The target, a CSD (cold-shock domain) containing protein: MQYGTVKWFDSRKGYGFIEKEDGSGDVFAHFQDISGDGYRSLQEGDRVKFEITNSPKGEKATKIECV

The starting binder, an antibody Fv: VH: QVQLQQSGPRLVRPSQTLSLTCAISGDSINSKYIAWSWIRQSPSRGLEWLGRTFLGGFQSDDYAVSVKSRITVNPDTSRNQFTLQLNSVTPEDTALYYCARDPFKRVTKPTEFDYWGQGTLVTVSS VL: QSALTQPASVSGSPGQSITISCTGTSSDIGGNDFVSWYQQHPDKAPKVLLYEVSKRPSGVSSRFSGSKSGNTASLTISGLQAEDQADYHCSSFNSDKLAVFGGGTKLTVL

Modelled complex:
């Protein structure tokens, strides 16, 4: 479980990046990986918790929740 | 400045795979804030967005529901280009095909398809 | 068939104002402000006229304006000119983050 701040998120395409709090850089965020009910989007500056998943396509954030 | 140059066959037989290439100059396929799309145009359906690829740190691809089972958009970083593959074509896939730059809100205005290739008319016929 | 509905054709005389409609669902249009409009002259690729419902890119005449009410977006062309004769396409990004287009509208200037 990691924490970060949303660097940017494009609500049209559902893509964005989260700046990790540990200073290790940015991680990709997809709207389908946002947990919970209701609207699946993020806003610049939101503080979030998430897990990191590695895949052949790269590293991404999963189980993304605003805190 | 940004230019998109298309190439590929103009005639494809039914049931075969349509394959088109879009070469990018003046920008990079892996630009952090740019996705790359294919769009086609026919008299019966007008413009139809087919799909996009994004390589800005994670490869993410999205496809229109109507073609999702048959389409792949493949980036090629070594050649700075991306391809459209559309499997199992029928005459209804006859169209003028465009590639287009698909920028994110953060980096450009307008943030919608701002640069287009020259178009490739593809006919699907025996 | 097209995800967004436009009239197949509209016509007007020089100097008149005309409006082209673009109708979708709440998922396609009503729930967001991502409607764009493109102008396409014969044998040319489409060119963006408006984005985010009503915003004009640099170099686009203020004669082109846009609005949205409910599930319908509108492009208005005031002071119609001969060079406005073209095809006009609306688009949006729907709630699944996929781009969708209208069927296109042919504008004839008489």
């Amino acid at each position: 479980m990691q924490y970060g701040t949303v660097k940017w998120f494009d609500s049209r395409k559902g893509y964005g990046f989260i700046e990790k709090e540990d200073g290790s850089g940015d991680v990709f965020a997809h709207f389908q990986d946002i947990s919970g009910d209701g609207y699946r989007s993020l806003q610049e500056g939101d503080r979030v918790k998430f897990e990191i998943t590695n895949s052949p396509k790269g590293e991404k954030a999963t189980k993304i929740e605003c805190v | 400045q940004v230019q998109l140059q298309q190439s590929g066959p103009r005639l494809v037989r039914p049931s075969q795979t349509l394959s088109l290439t879009c070469a990018i100059s003046g920008d990079s396929i892996n630009s952090k804030y740019i996705a790359w799309s294919w769009i086609r145009q026919s008299p019966s359906r007008g413009l139809e967005w087919l799909g996009r690829t994004f390589l800005g740190g994670f490869q993410s691809d999205d496809y229109a529901v109507s073609v999702k089972s048959r389409i792949t958009v493949n980036p090629d970083t070594s050649r700075n280009q991306f391809t459209l593959q559309l499997n199992s074509v029928t005459p209804e896939d006859t169209a003028l095909y465009y590639c287009a730059r698909d920028p994110f809100k953060r980096v450009t205005k307008p943030t919608e398809f701002d640069y287009w290739g020259q178009g490739t008319l593809v006919t699907v016929s025996s | 068939q097209s995800a967004l509905t436009q009239p197949a054709s509209v016509s007007g005389s020089p100097g008149q104002s005309i409006t082209i409609s673009c109708t979708g669902t709440s998922s396609d249009i009503g729930g967001n402000d991502f409607v764009s409009w493109y102008q396409q002259h014969p044998d040319k690729a489409p060119k963006v006229l408006l984005y985010e419902v009503s915003k004009r890119p640099s170099g686009v005449s203020s004669r082109f304006s846009g609005s949205k009410s409910g599930n319908t977006a509108s492009l208005t062309i005031s002071g119609l000119q001969a060079e406005d004769q073209a095809d006009y396409h609306c688009s949006s990004f729907n709630s699944d983050k996929l781009a969708v287009f209208g069927g296109g509208t042919k504008l004839t200037v008489l």

The site combines an aromatic patch on the target's strands (W8, Y15, F17 and F28) with a loop bearing the positively charged R12 and K13. The starting heavy chain covers the patch, and both antibody chains meet the loop. Numbering is sequential along each chain. All structures and binding changes here come from computer prediction, not from laboratory measurement.

## Mutant 1

Q: What does heavy-chain F to G at position 54, in CDR-H2, do?

A: Computed binding goes down sharply. F54 lies against target Y15, F17 and F28, and with glycine the antibody cannot be placed reliably. The aromatic patch probably needs a sizeable side chain here.

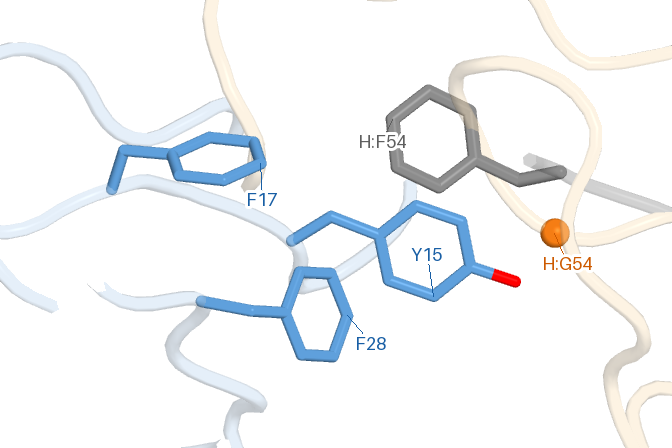
Heavy-chain F (gray) to G (orange) at position 54, overlaid on the earlier pose, with target Y15, F17 and F28 in blue. Here and below, any dashes link polar atoms that lie close in one sampled model; some don't hold up in repeat predictions, and the text doesn't count them.

## Mutant 2

Q: What about heavy-chain R to P at position 52, in CDR-H2, with light-chain F to V at position 34, in CDR-L1?

A: The predicted effect is strongly negative. Proline gives up the arginine's contacts with target K13 and Y15, while valine keeps target R12 but loses S11. Heavy-chain F54 and S60 also leave target Y15, so proline may distort CDR-H2, though either replacement could be responsible.

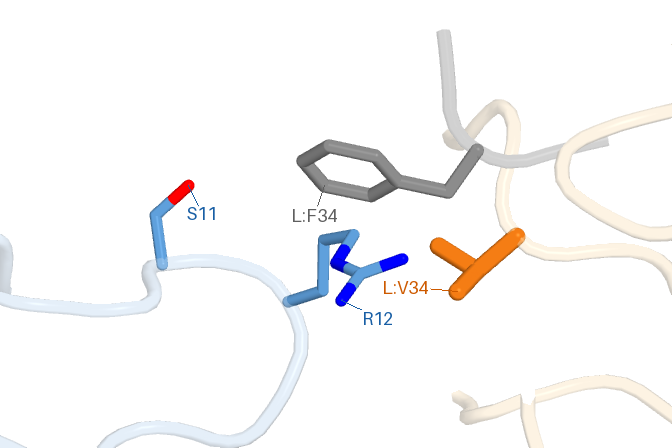
Light-chain F to V at position 34, with target S11 and R12.

## Mutant 3

Q: How do light-chain G to Y at position 31, in CDR-L1, and K to R at position 97, in CDR-L3, fare?

A: Computed binding goes up, and both are carried forward. Y31 rests on target Y39, where glycine had no lasting partner. R97 keeps most of the lysine's contacts, also reaches Y39, and adds hydrogen bonds to Y39 and the target R40 backbone. The wider footprint plausibly explains the gain, which belongs to the pair.

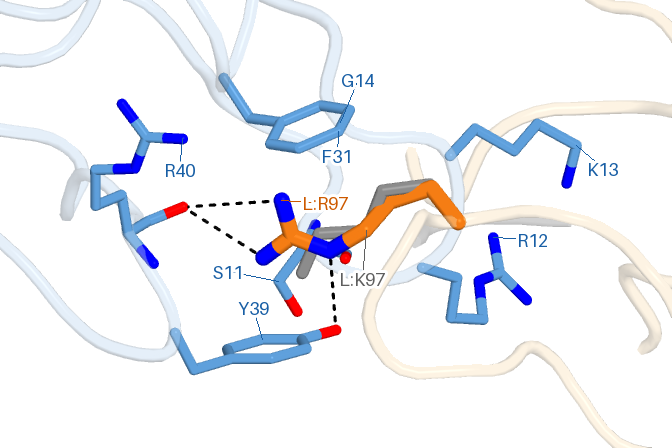
Light-chain K to R at position 97, with target S11 to G14, F31, Y39 and R40.

## Mutant 4

Q: What follows from heavy-chain R to Q at position 52 and E to D at position 112, in CDR-H3?

A: Against the best design so far, computed binding goes down. Q52 only grazes target K13, which arginine lay against, while D112 preserves the salt bridge to target R12. Nearby, heavy-chain F54 loses target F17, and heavy-chain Q59 loses its backbone hydrogen bond to target K57. CDR-H2 seems to sit less well, but the replacements cannot be judged separately.

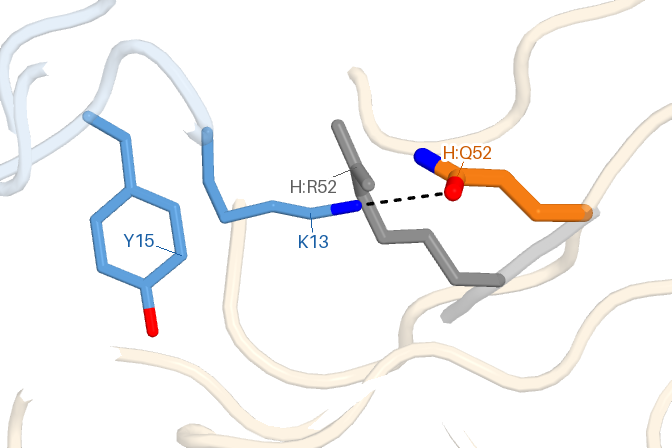
Heavy-chain R to Q at position 52, with target K13 and Y15.

## Mutant 5

Q: And heavy-chain F to T at position 54, with R to K at position 106, in CDR-H3?

A: The predicted effect is large and negative. T54 hydrogen-bonds to target Y15 but no longer reaches F17 or F28. K106 stays on target W8 without the arginine's salt bridge to E44. Lost aromatic packing would fit the glycine result at 54, although the salt bridge may matter too.

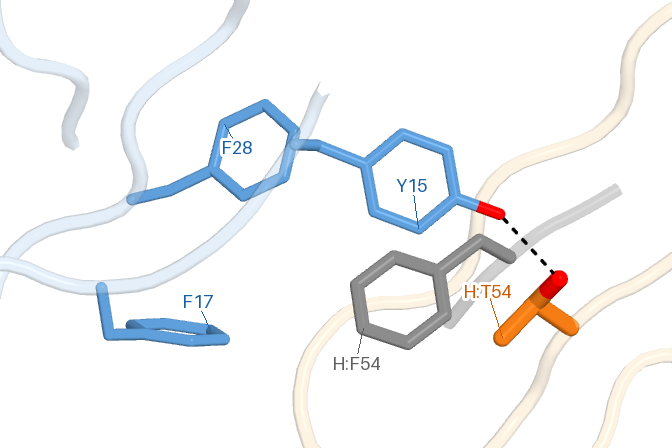
Heavy-chain F to T at position 54, with target Y15, F17 and F28.

## Mutant 6

Q: What happens with light-chain Y to G at position 31 and R to S at position 97?

A: Computed binding goes far down, and no dependable pose emerges. Both side chains that met target Y39 are cut back, and serine is probably too short to span target S11 and R40 as arginine does.

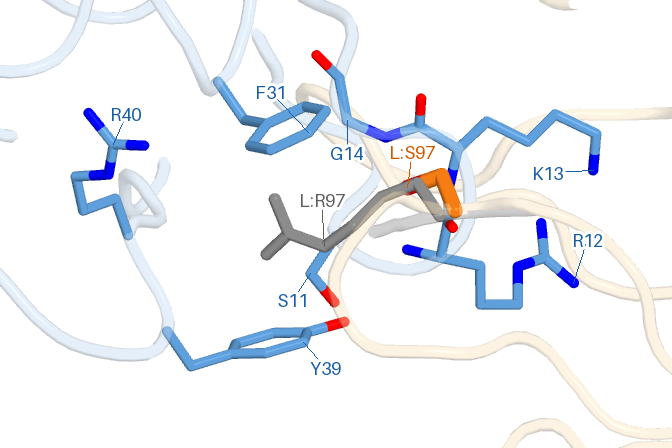
Light-chain R to S at position 97, overlaid on the earlier pose, with target S11 to G14, F31, Y39 and R40.

## Mutant 7

Q: What does light-chain D to V at position 96, in CDR-L3, do?

A: The predicted effect is about neutral, and aspartate stays. Either side chain only brushes target F31, which may be why trading a charge for a hydrophobic group matters so little.

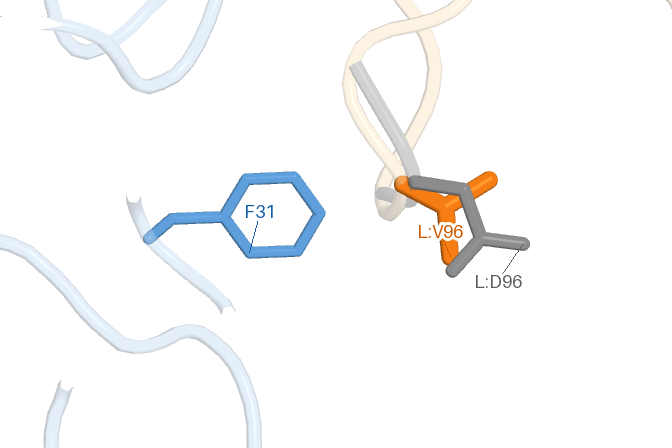
Light-chain D to V at position 96, with target F31.

## Mutant 8

Q: How about heavy-chain F to Y at position 58, in CDR-H2, with R to G at position 106?

A: Computed binding goes down steeply, leaving the pose uncertain. F58 fits against target F28 and K57 to K60, where an added hydroxyl may lack room. Glycine removes the side chain that met target W8 and E44. Either could account for the drop.

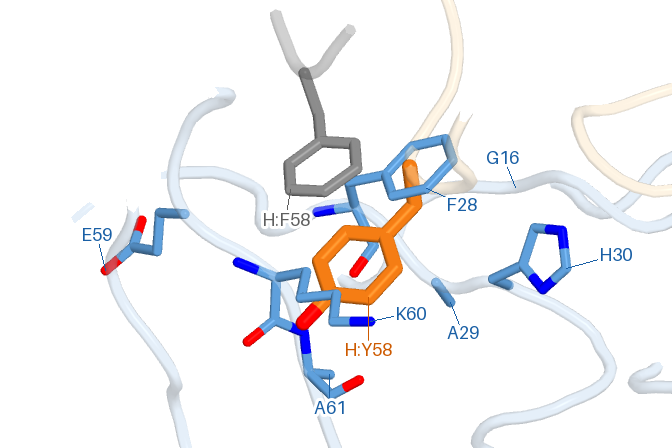
Heavy-chain F to Y at position 58, overlaid on the earlier pose, with target residues including F28, E59 and K60.

## Mutant 9

Q: What comes of light-chain R to I at position 97?

A: A strongly negative predicted effect, with no trustworthy pose. This single replacement shows that position 97 matters in itself. Isoleucine's side chain cannot make arginine's hydrogen bonds to target Y39 and the S11 and R40 backbones, so hydrophobic bulk appears insufficient.

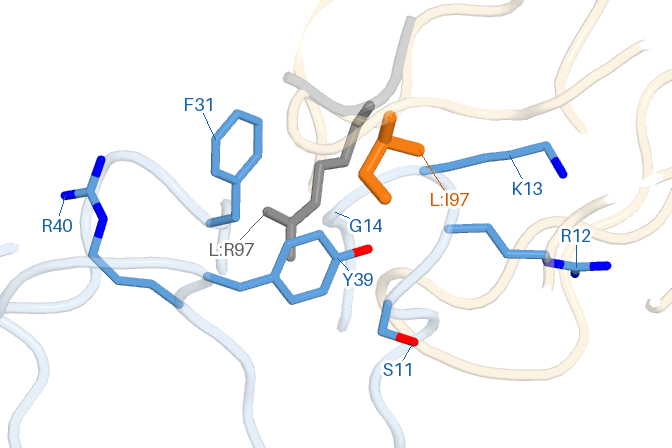
Light-chain R to I at position 97, overlaid on the earlier pose, with target S11 to G14, F31, Y39 and R40.

## Mutant 10

Q: How does heavy-chain P to R at position 103, in CDR-H3, fare?

A: Computed binding goes down heavily, and the complex is not modelled with confidence. The P103 backbone hydrogen-bonds to target K13. Proline may hold the loop in shape for this, whereas arginine adds flexibility and positive charge beside an already positive target loop.

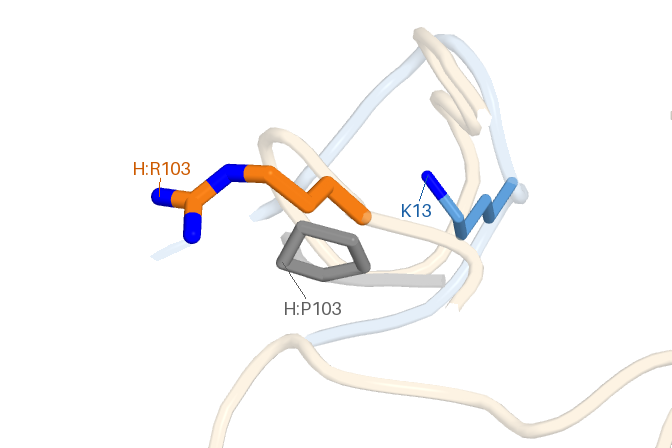
Heavy-chain P to R at position 103, overlaid on the earlier pose, with target K13.

## Mutant 11

Q: And heavy-chain E to Y at position 112?

A: The predicted effect is very negative, with no clear placement of the antibody. E112 forms a salt bridge with target R12. Tyrosine cannot supply that charge, and its ring may also crowd the site.

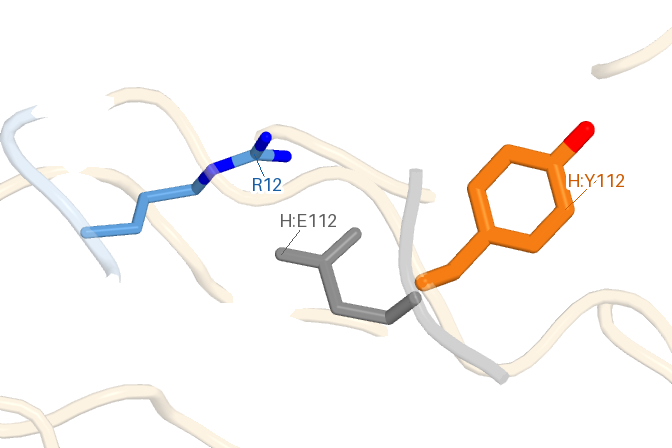
Heavy-chain E to Y at position 112, overlaid on the earlier pose, with target R12.

## Mutant 12

Q: What about heavy-chain S to D at position 60, in CDR-H2, with D to T at position 102, in CDR-H3?

A: Computed binding goes a long way down, and the new contacts are unknown because the pose is unreliable. S60 sits against target Y15 and F28, likely a poor place for a charge. Threonine cannot retain the salt bridge from D102 to target K13. Both may contribute.

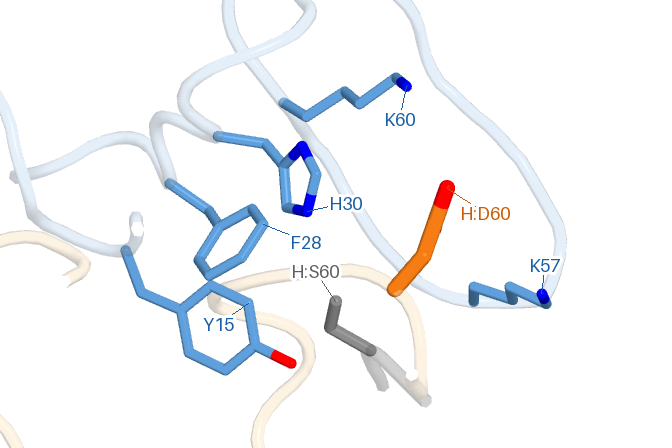
Heavy-chain S to D at position 60, overlaid on the earlier pose, with target Y15, F28, H30, K57 and K60.

## Mutant 13

Q: What does heavy-chain D to E at position 102 do?

A: Computed binding is essentially unchanged, so aspartate is kept. Glutamate maintains the packing and salt bridge with target K13 while neighbouring contacts shift. Charge seems to count for more than length here.

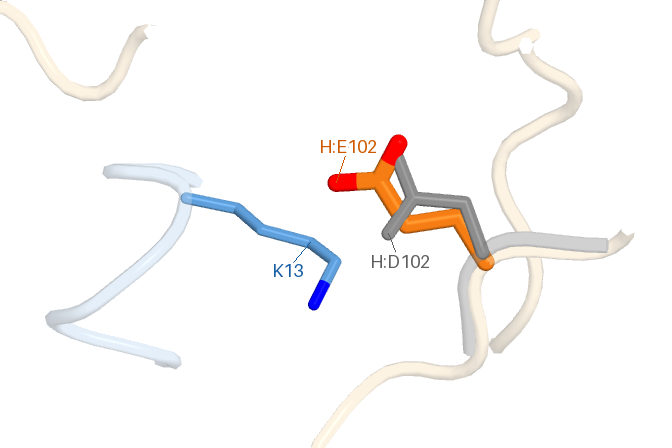
Heavy-chain D to E at position 102, with target K13.

## Mutant 14

Q: What follows from heavy-chain G to K at position 57, in CDR-H2?

A: The predicted effect is strongly negative. Glycine has no consistent contact, whereas lysine reaches target F17. Heavy-chain F58 loses target E59, and heavy-chain T111 loses its hydrogen bond to target R12, but both losses also occur in the neutral mutant 13. The contacts do not explain the drop; perhaps the loop's turn needs glycine.

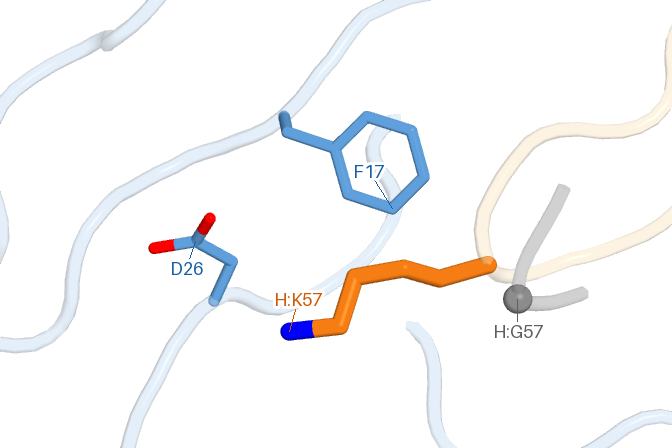
Heavy-chain G to K at position 57, with target F17 and D26.

## Mutant 15

Q: How does heavy-chain F to N at position 104, in CDR-H3, fare?

A: Computed binding goes up, making this the best design so far. Phenylalanine lay against target W8, D10, K13 and Y15. Asparagine still touches W8 and Y15 and adds hydrogen bonds to K13 and Y15, although heavy-chain D62 loses its own to Y15. A small polar group apparently suits this border between aromatic patch and charged loop.

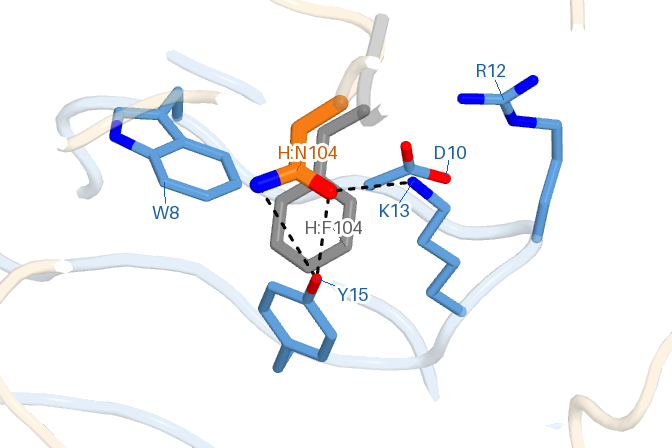
Heavy-chain F to N at position 104, with target W8, D10, R12, K13 and Y15.

## Mutant 16

Q: What happens with heavy-chain F to Y at position 54 and S to V at position 60?

A: The predicted effect is positive, and both are kept. Y54 holds a ring against target W8, Y15 and F17 but gives up F28. V60 touches both F28 and Y15, where serine by now met only F28. Together they may cover the patch better, though neither is tested alone.

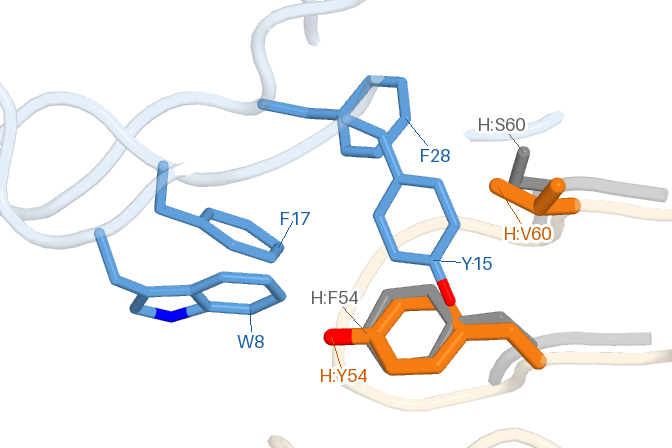
Heavy-chain F to Y at position 54 and S to V at position 60, with target W8, Y15, F17 and F28.

## The resulting design

Mutant 16 is the best overall, with a confidently modelled interface and computed binding far above the start. It carries heavy-chain Y54, V60 and N104 and light-chain Y31 and R97.

Its sequence: VH: QVQLQQSGPRLVRPSQTLSLTCAISGDSINSKYIAWSWIRQSPSRGLEWLGRTYLGGFQVDDYAVSVKSRITVNPDTSRNQFTLQLNSVTPEDTALYYCARDPNKRVTKPTEFDYWGQGTLVTVSS VL: QSALTQPASVSGSPGQSITISCTGTSSDIGYNDFVSWYQQHPDKAPKVLLYEVSKRPSGVSSRFSGSKSGNTASLTISGLQAEDQADYHCSSFNSDRLAVFGGGTKLTVL

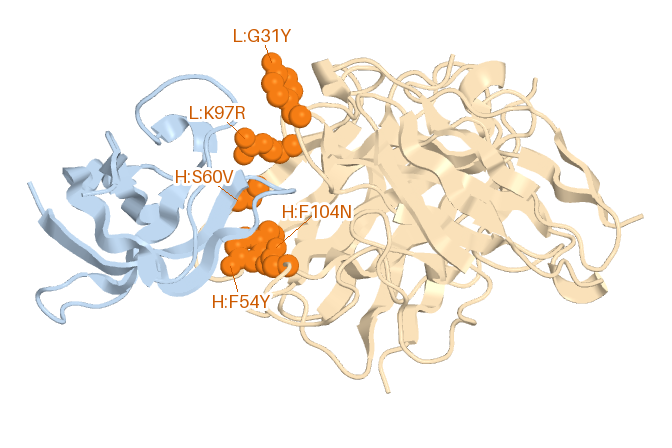
The whole final complex, target in pale blue and binder in pale orange, with side chains changed from the start as orange spheres.

## What this target wants

Over the target's aromatic patch, the predictions favor uncharged packing from the heavy chain: a ring at 54, phenylalanine at 58, and valine at 60 alongside Y54. Around target R12 and K13, they favor acidic residues at heavy-chain 102 and 112, proline at 103 and a hydrogen-bonding asparagine at 104. On the light chain, they favor arginine's long reach and hydrogen bonds at 97, paired with Y31 against target Y39.

They argue against shrinking heavy-chain 54, replacing heavy-chain G57 or P103 with long basic residues, exchanging heavy-chain E112 for a neutral ring, or putting a shorter, nonpolar side chain at light-chain 97.